# Shaping a minibinder for ribosomal protein uL29

The target is bacterial uL29, a protein of the large ribosomal subunit.

Target sequence: MKTTELRALSREELTAKGTDAREEIFRLRLQQSTGSLEKPSRLAELRKLVARVETLLREADLGIGAGEKRGKNKKEKA

The site is a helical stretch of uL29, and a 76-residue minibinder lies against it with two helices.

Starting binder: PPFLSRRERRRAERRARMSFETFLELAREIRTNPARQTRRSRELLDHTYRVVLEQLRFAGDERRLRILREVYREVQ

The predicted pose of the binder on its target:
Amino acid sequence: MKTTELRALSREELTAKGTDAREEIFRLRLQQSTGSLEKPSRLAELRKLVARVETLLREADLGIGAGEKRGKNKKEKA
Amino acid sequence: PPFLSRRERRRAERRARMSFETFLELAREIRTNPARQTRRSRELLDHTYRVVLEQLRFAGDERRLRILREVYREVQ
């Protein structure tokens, strides 16, 4: 899921996405240990998803992304 | 089975260690995070415990077996 799609989610929905993704990561790690994981890329995709969710939750806590569409303007101010 | 090659034994030991670490992380999350106090998380922990137990038995890792059982009991 792309970051733009995640930005449309509420804080509660983002938290749920993160919880679900972390749980799936545990399952895939276990499958990897048993030799039953067929697609290692899925684990990498889920780790990226968790990182994006955590970033968006941090931005929401700081008031950066919430309701203002301040997203990608990263220019420093003098 | 006692007829594992040296490479096969090392692989089994590595797999057992990986799953053991996964179990410890999951157990810690459940113990310390109220959001993880769910039936779904408990079922995942129970399943993970069973898999790790078999892998540690197969690898002959008695120290981690004792730790595994202790941690699982504490999270019950």

Along this stretch, the target offers acidic D20 and E23, basic R22, R27 and R29, hydrophobic F26 and L30, and a polar end formed by Q32, S33 and T34. Every structure and binding effect here is computed, not measured. Each design is made from the best one so far, called the parent, and compared with it.

## Around the target's E23 and F26

Q: R40, on the binder's second helix, forms a salt bridge with the target's E23 while lying near its like-charged R27. Would an R40E design lose grip on the target?

A: Yes, its predicted grip loosens greatly, and the parent stays. No reliable bound arrangement emerges. A likely cause is that glutamate turns attraction to E23 into repulsion.

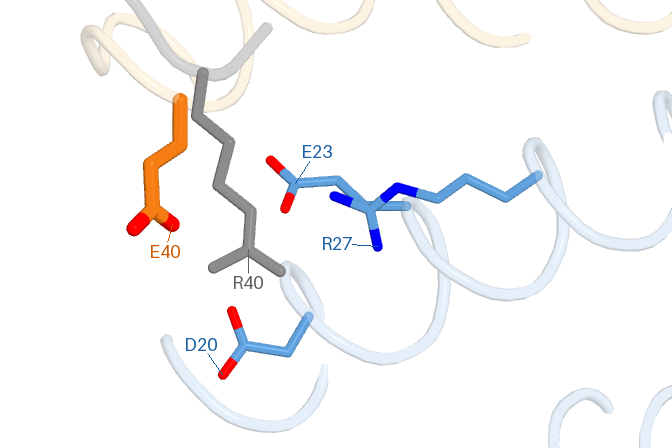
R40E is shown with the old side chain in gray, the new one in orange, and target residues D20, E23 and R27 in blue. Dashes in these pictures mark polar contacts in a single prediction; only those that persist from model to model count as bonds in the text.

Q: T22, on the binder's first helix, rests against the target's F26 and R29 and hydrogen-bonds to R29. Is T22I a good idea or a bad one for binding?

A: A good idea: predicted affinity rises, and this design becomes the parent. Isoleucine keeps both neighbours without the hydrogen bond, while the binder's M18 leaves the target's Q32. The larger nonpolar side chain probably suits the ring of F26 and the hydrocarbon stem of R29.

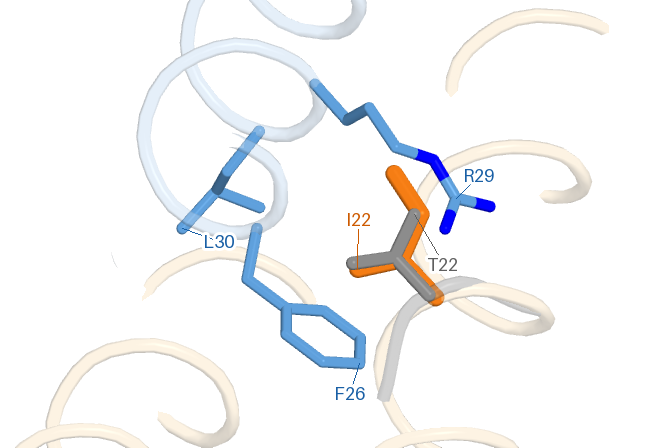
T22I is shown with target residues F26, R29 and L30.

Q: In this parent, E29 on the first helix has no lasting contact with the target. Would switching to an E29Q design improve our binder?

A: No, it is a predicted setback. Glutamine lies against the target's F26, which does not explain the decline. Removing a negative charge may weaken attraction to the target's nearby R22.

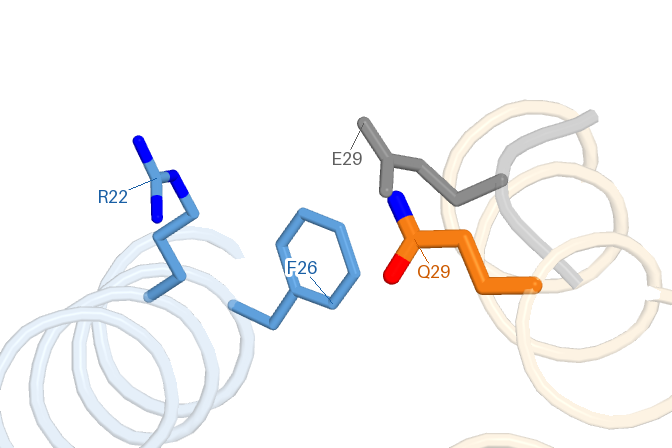
E29Q is shown with target residues R22 and F26.

## Along the binder's second helix

Q: The binder's L44 leans on the target's R27, and its Q55 hydrogen-bonds to the backbone of the target's S33. Compared with the parent, does L44W+Q55S have improved binding?

A: No, modelled binding declines. Tryptophan covers the target's E23 and R27, and the binder's I22 reaches the target's L30, but serine finds no stable partner. Either the bulkier ring or the shorter polar side chain could be responsible.

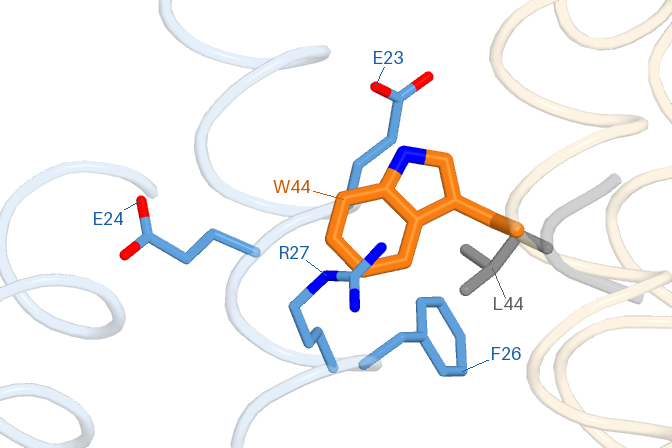
L44W is shown with target residues E23, E24, F26 and R27.

Q: The binder's L44 meets the target's R27, while R15 on its first helix lies against the target's S33. How is binding affected by R15L+L44Y?

A: Very negatively, in the prediction. The binder has no dependable placement, so there are no new contacts to read. An aromatic ring may fit poorly at position 44, but the loss of R15 could matter as much.

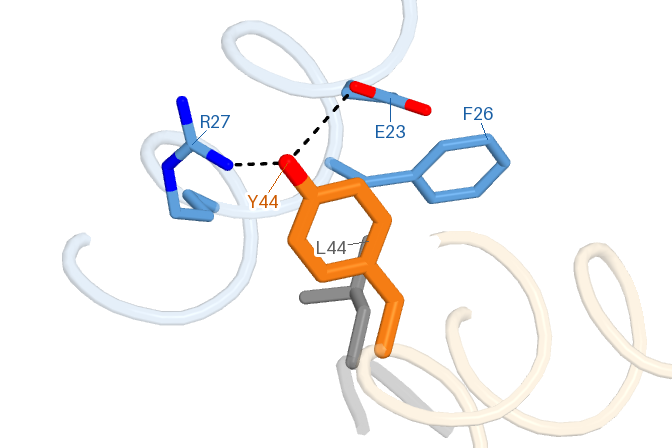
L44Y is shown with target residues E23, F26 and R27.

Q: Q55R replaces the binder's glutamine that hydrogen-bonds to the target's S33 backbone. Does this design bind less well than the parent?

A: Yes, it is expected to bind less well. Arginine gives up that bond and settles against the target's T34. A long, positively charged side chain may be a poor match for this end of the site.

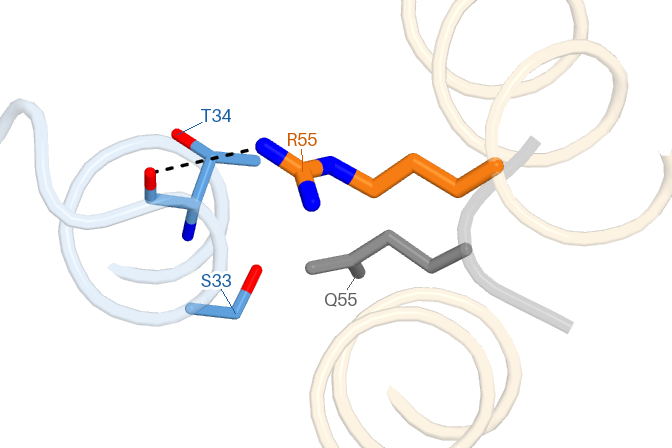
Q55R is shown with target residues S33 and T34.

## From the target's L30 toward its acidic patch

Q: V51, on the binder's second helix, sits against the target's L30. If the V51S design were made, would its grip slacken?

A: Yes, its computed grip loosens. Serine only grazes the target's L30 and T34, and the binder's Q55 loses its backbone bond. The binder's S19, R40 and S41 gain polar links to the target's S33, D20 and E23, respectively, but these apparently cannot make up for the lost hydrophobic packing.

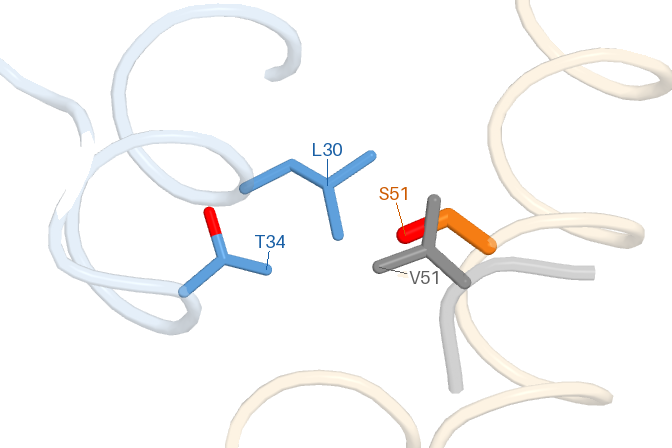
V51S is shown with target residues L30 and T34.

Q: The binder's I22 touches the target's F26 and R29, and its V51 touches the target's L30. So, I22W+V51I: good idea or bad?

A: Bad idea; predicted binding drops steeply, and no convincing complex forms. Both substitutions enlarge side chains already in contact with the target, so crowding is plausible, though neither can be singled out.

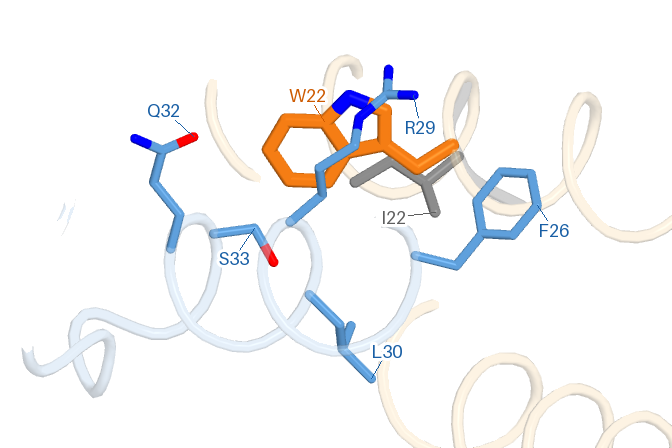
I22W is shown with target residues F26, R29, L30, Q32 and S33.

Q: On the parent's second helix, R40 only brushes the target's E23, and L44 rests on the target's R27. Would trading the parent for R40K+L44E be an improvement?

A: No, it is a large predicted setback, with no well-defined bound position. Lysine preserves the charge at position 40, whereas glutamate puts a new negative charge near E23. Repulsion is a reasonable guess, but neither substitution is tested alone.

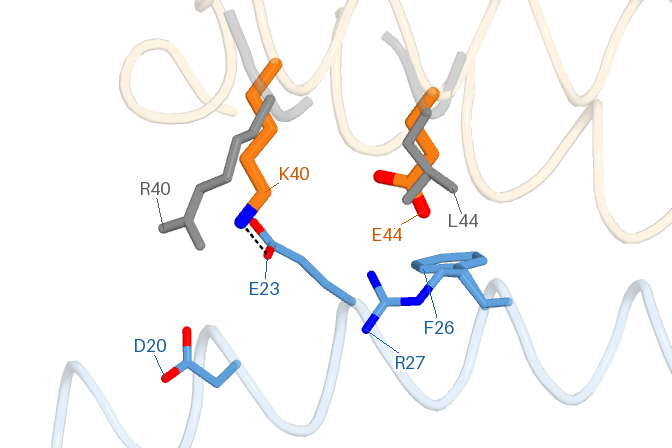
R40K+L44E is shown with target residues D20, E23, F26 and R27.

Q: L44Q+Q55L replaces the binder's leucine against the target's R27 and its glutamine bonded to the target's S33 backbone. Can you tell whether binding improves on the parent's?

A: Predicted binding is on a par, so the parent stays. Q44 nestles against the target's E23 and hydrogen-bonds to its backbone, L55 skims the target's T34, and the binder's R40 gains a salt bridge to the target's D20. Gains may offset losses, and neither original residue seems indispensable.

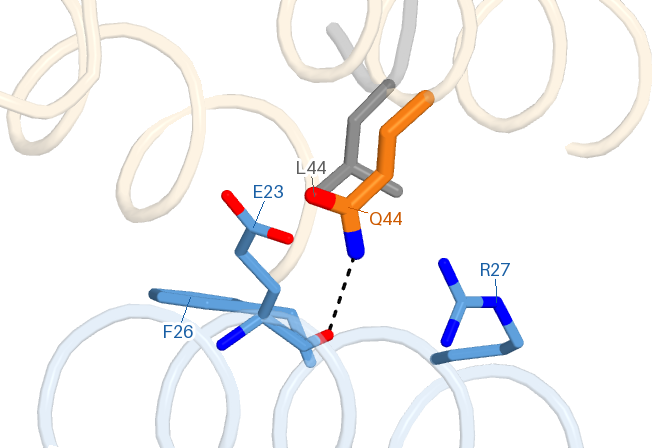
L44Q is shown with target residues E23, F26 and R27.

## The flanks of the target's F26

Q: E25, on the binder's first helix, lies against the target's F26 and forms a salt bridge with its R29. What does E25W do to binding?

A: It weakens predicted binding severely, leaving the binder without a trustworthy placement. Tryptophan cannot form the salt bridge, and its bulk may not fit beside F26.

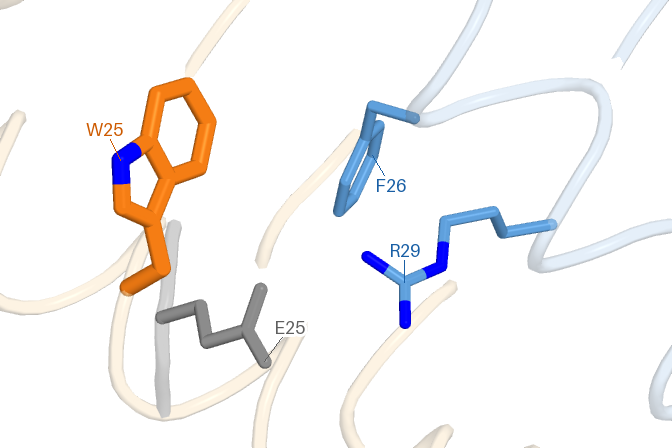
E25W is shown with target residues F26 and R29.

Q: S41, on the binder's second helix, makes only glancing contact with the target's E23. Does the S41W design bind less well than the parent?

A: No, it is predicted to bind better, and it becomes the parent, keeping T22I. Tryptophan spreads across the target's T19, R22, E23 and F26. The binder's L44 also reaches F26, although its Q55 loses the backbone bond to the target's S33. The ring probably covers surface that serine leaves exposed.

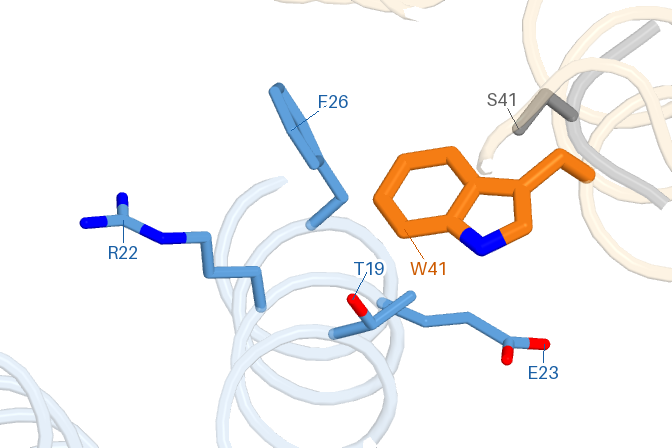
S41W is shown with target residues T19, R22, E23 and F26.

## The binder's first helix and connecting loop

Q: L26, on the binder's first helix, touches the target's F26, while R36 in the binder's loop sits near the target's like-charged R22. Would L26H+R36Y lose grip?

A: Yes, its modelled grip loosens sharply. H26 still meets F26, and Y36 rests on the target's T19 and hydrogen-bonds to R22, so the contacts do not explain the result. Burying polar histidine against F26 may be costly, but the pair leaves the cause open.

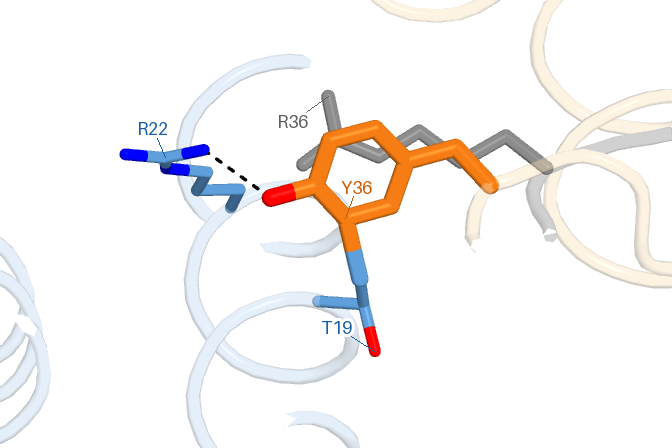
R36Y is shown with target residues T19 and R22.

Q: S19, on the binder's first helix, hydrogen-bonds to the target's S33. Is S19A a good or a bad idea?

A: Neither, really. Predicted binding holds steady, and the parent stays. Alanine makes only faint contact with the target's L30 and S33, suggesting that the hydrogen bond adds little overall.

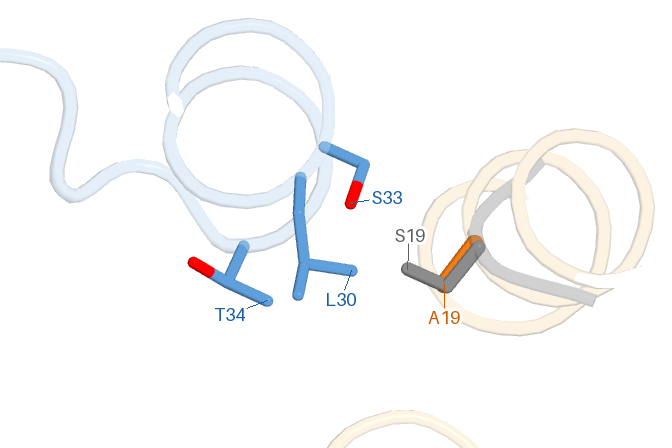
S19A is shown with target residues L30, S33 and T34.

Q: Next door, the binder's M18 scarcely reaches the target's S33. Would swapping the parent for the M18S design help?

A: No, it is computed to be a lateral change and is not kept. Serine touches S33 just as lightly, so methionine seems to contribute little in this parent.

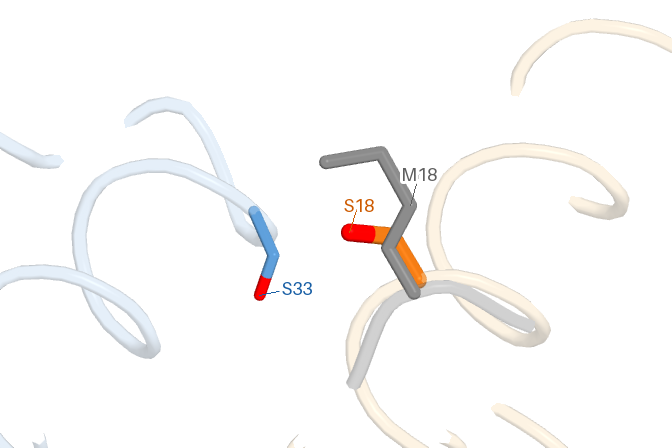
M18S is shown with target residue S33.

Q: S19G+R36L removes the binder's hydroxyl that bonds to the target's S33 and its loop charge near the target's R22. Compared with the parent, does binding improve?

A: Yes, predicted binding improves, and both substitutions are kept. G19 and L36 only graze the target's S33 and T19, respectively. The binder's M18 regains the target's Q32, and its Q55 hydrogen-bonds to both the backbone and side chain of S33. Relief of charge repulsion may help, as may a closer approach allowed by glycine, but their shares are unknown.

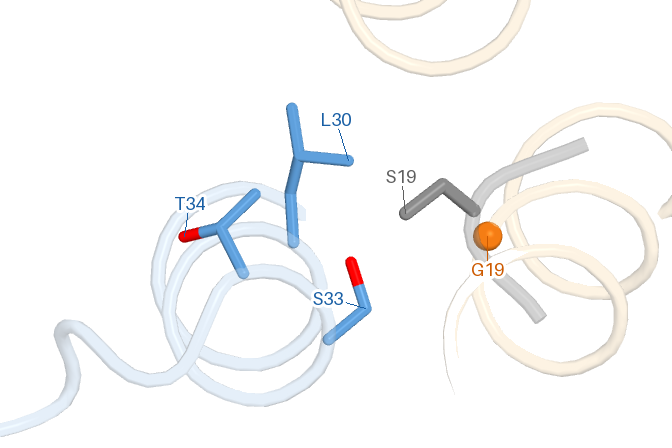
S19G is shown with target residues L30, S33 and T34.

## The interface as a whole

The best design overall is S19G+T22I+R36L+S41W. It is predicted to bind far better than the starting binder, with a confidently modelled interface.

Final binder: PPFLSRRERRRAERRARMGFEIFLELAREIRTNPALQTRRWRELLDHTYRVVLEQLRFAGDERRLRILREVYREVQ

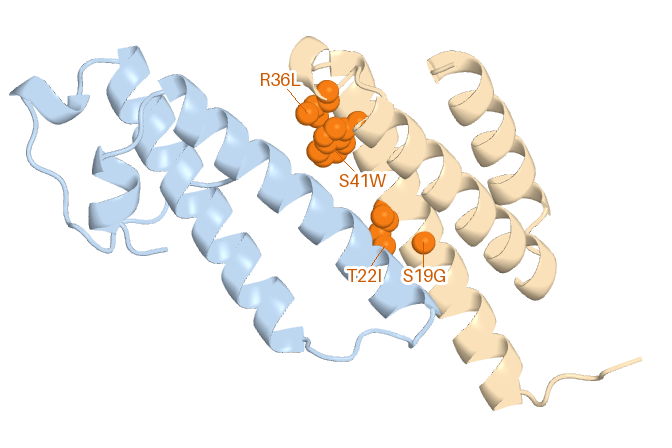
The whole final complex is shown with the target in pale blue, the binder in pale orange, and side chains that differ from the start as orange spheres.

The predictions favor a binder that wraps the target's F26 and L30 in nonpolar surface. The binder's I22, L26, W41 and L44 gather around F26, while its T48 and V51 cover L30. Isoleucine at 22, tryptophan at 41 and valine at 51 each have support from a single substitution.

Around that core, they favor complementary charges: the binder's E25 and E29 pair with the target's R29 and R22, respectively, and its R40 pairs with the target's D20 and E23. The binder's Q55 supplies hydrogen bonds to the target's S33, though these appear dispensable. Small residues suit binder position 19, and leucine at 36 is favored in combination with glycine there.

On the binder, the predictions argue against reversing the charge at 40, neutralizing 29, or placing tryptophan at 25, serine at 51 or arginine at 55. Aromatic rings at 22 or 44, glutamate at 44 and histidine at 26 also deserve caution, although each is seen only alongside another substitution. Added bulk looks most promising where a small side chain falls short of the target.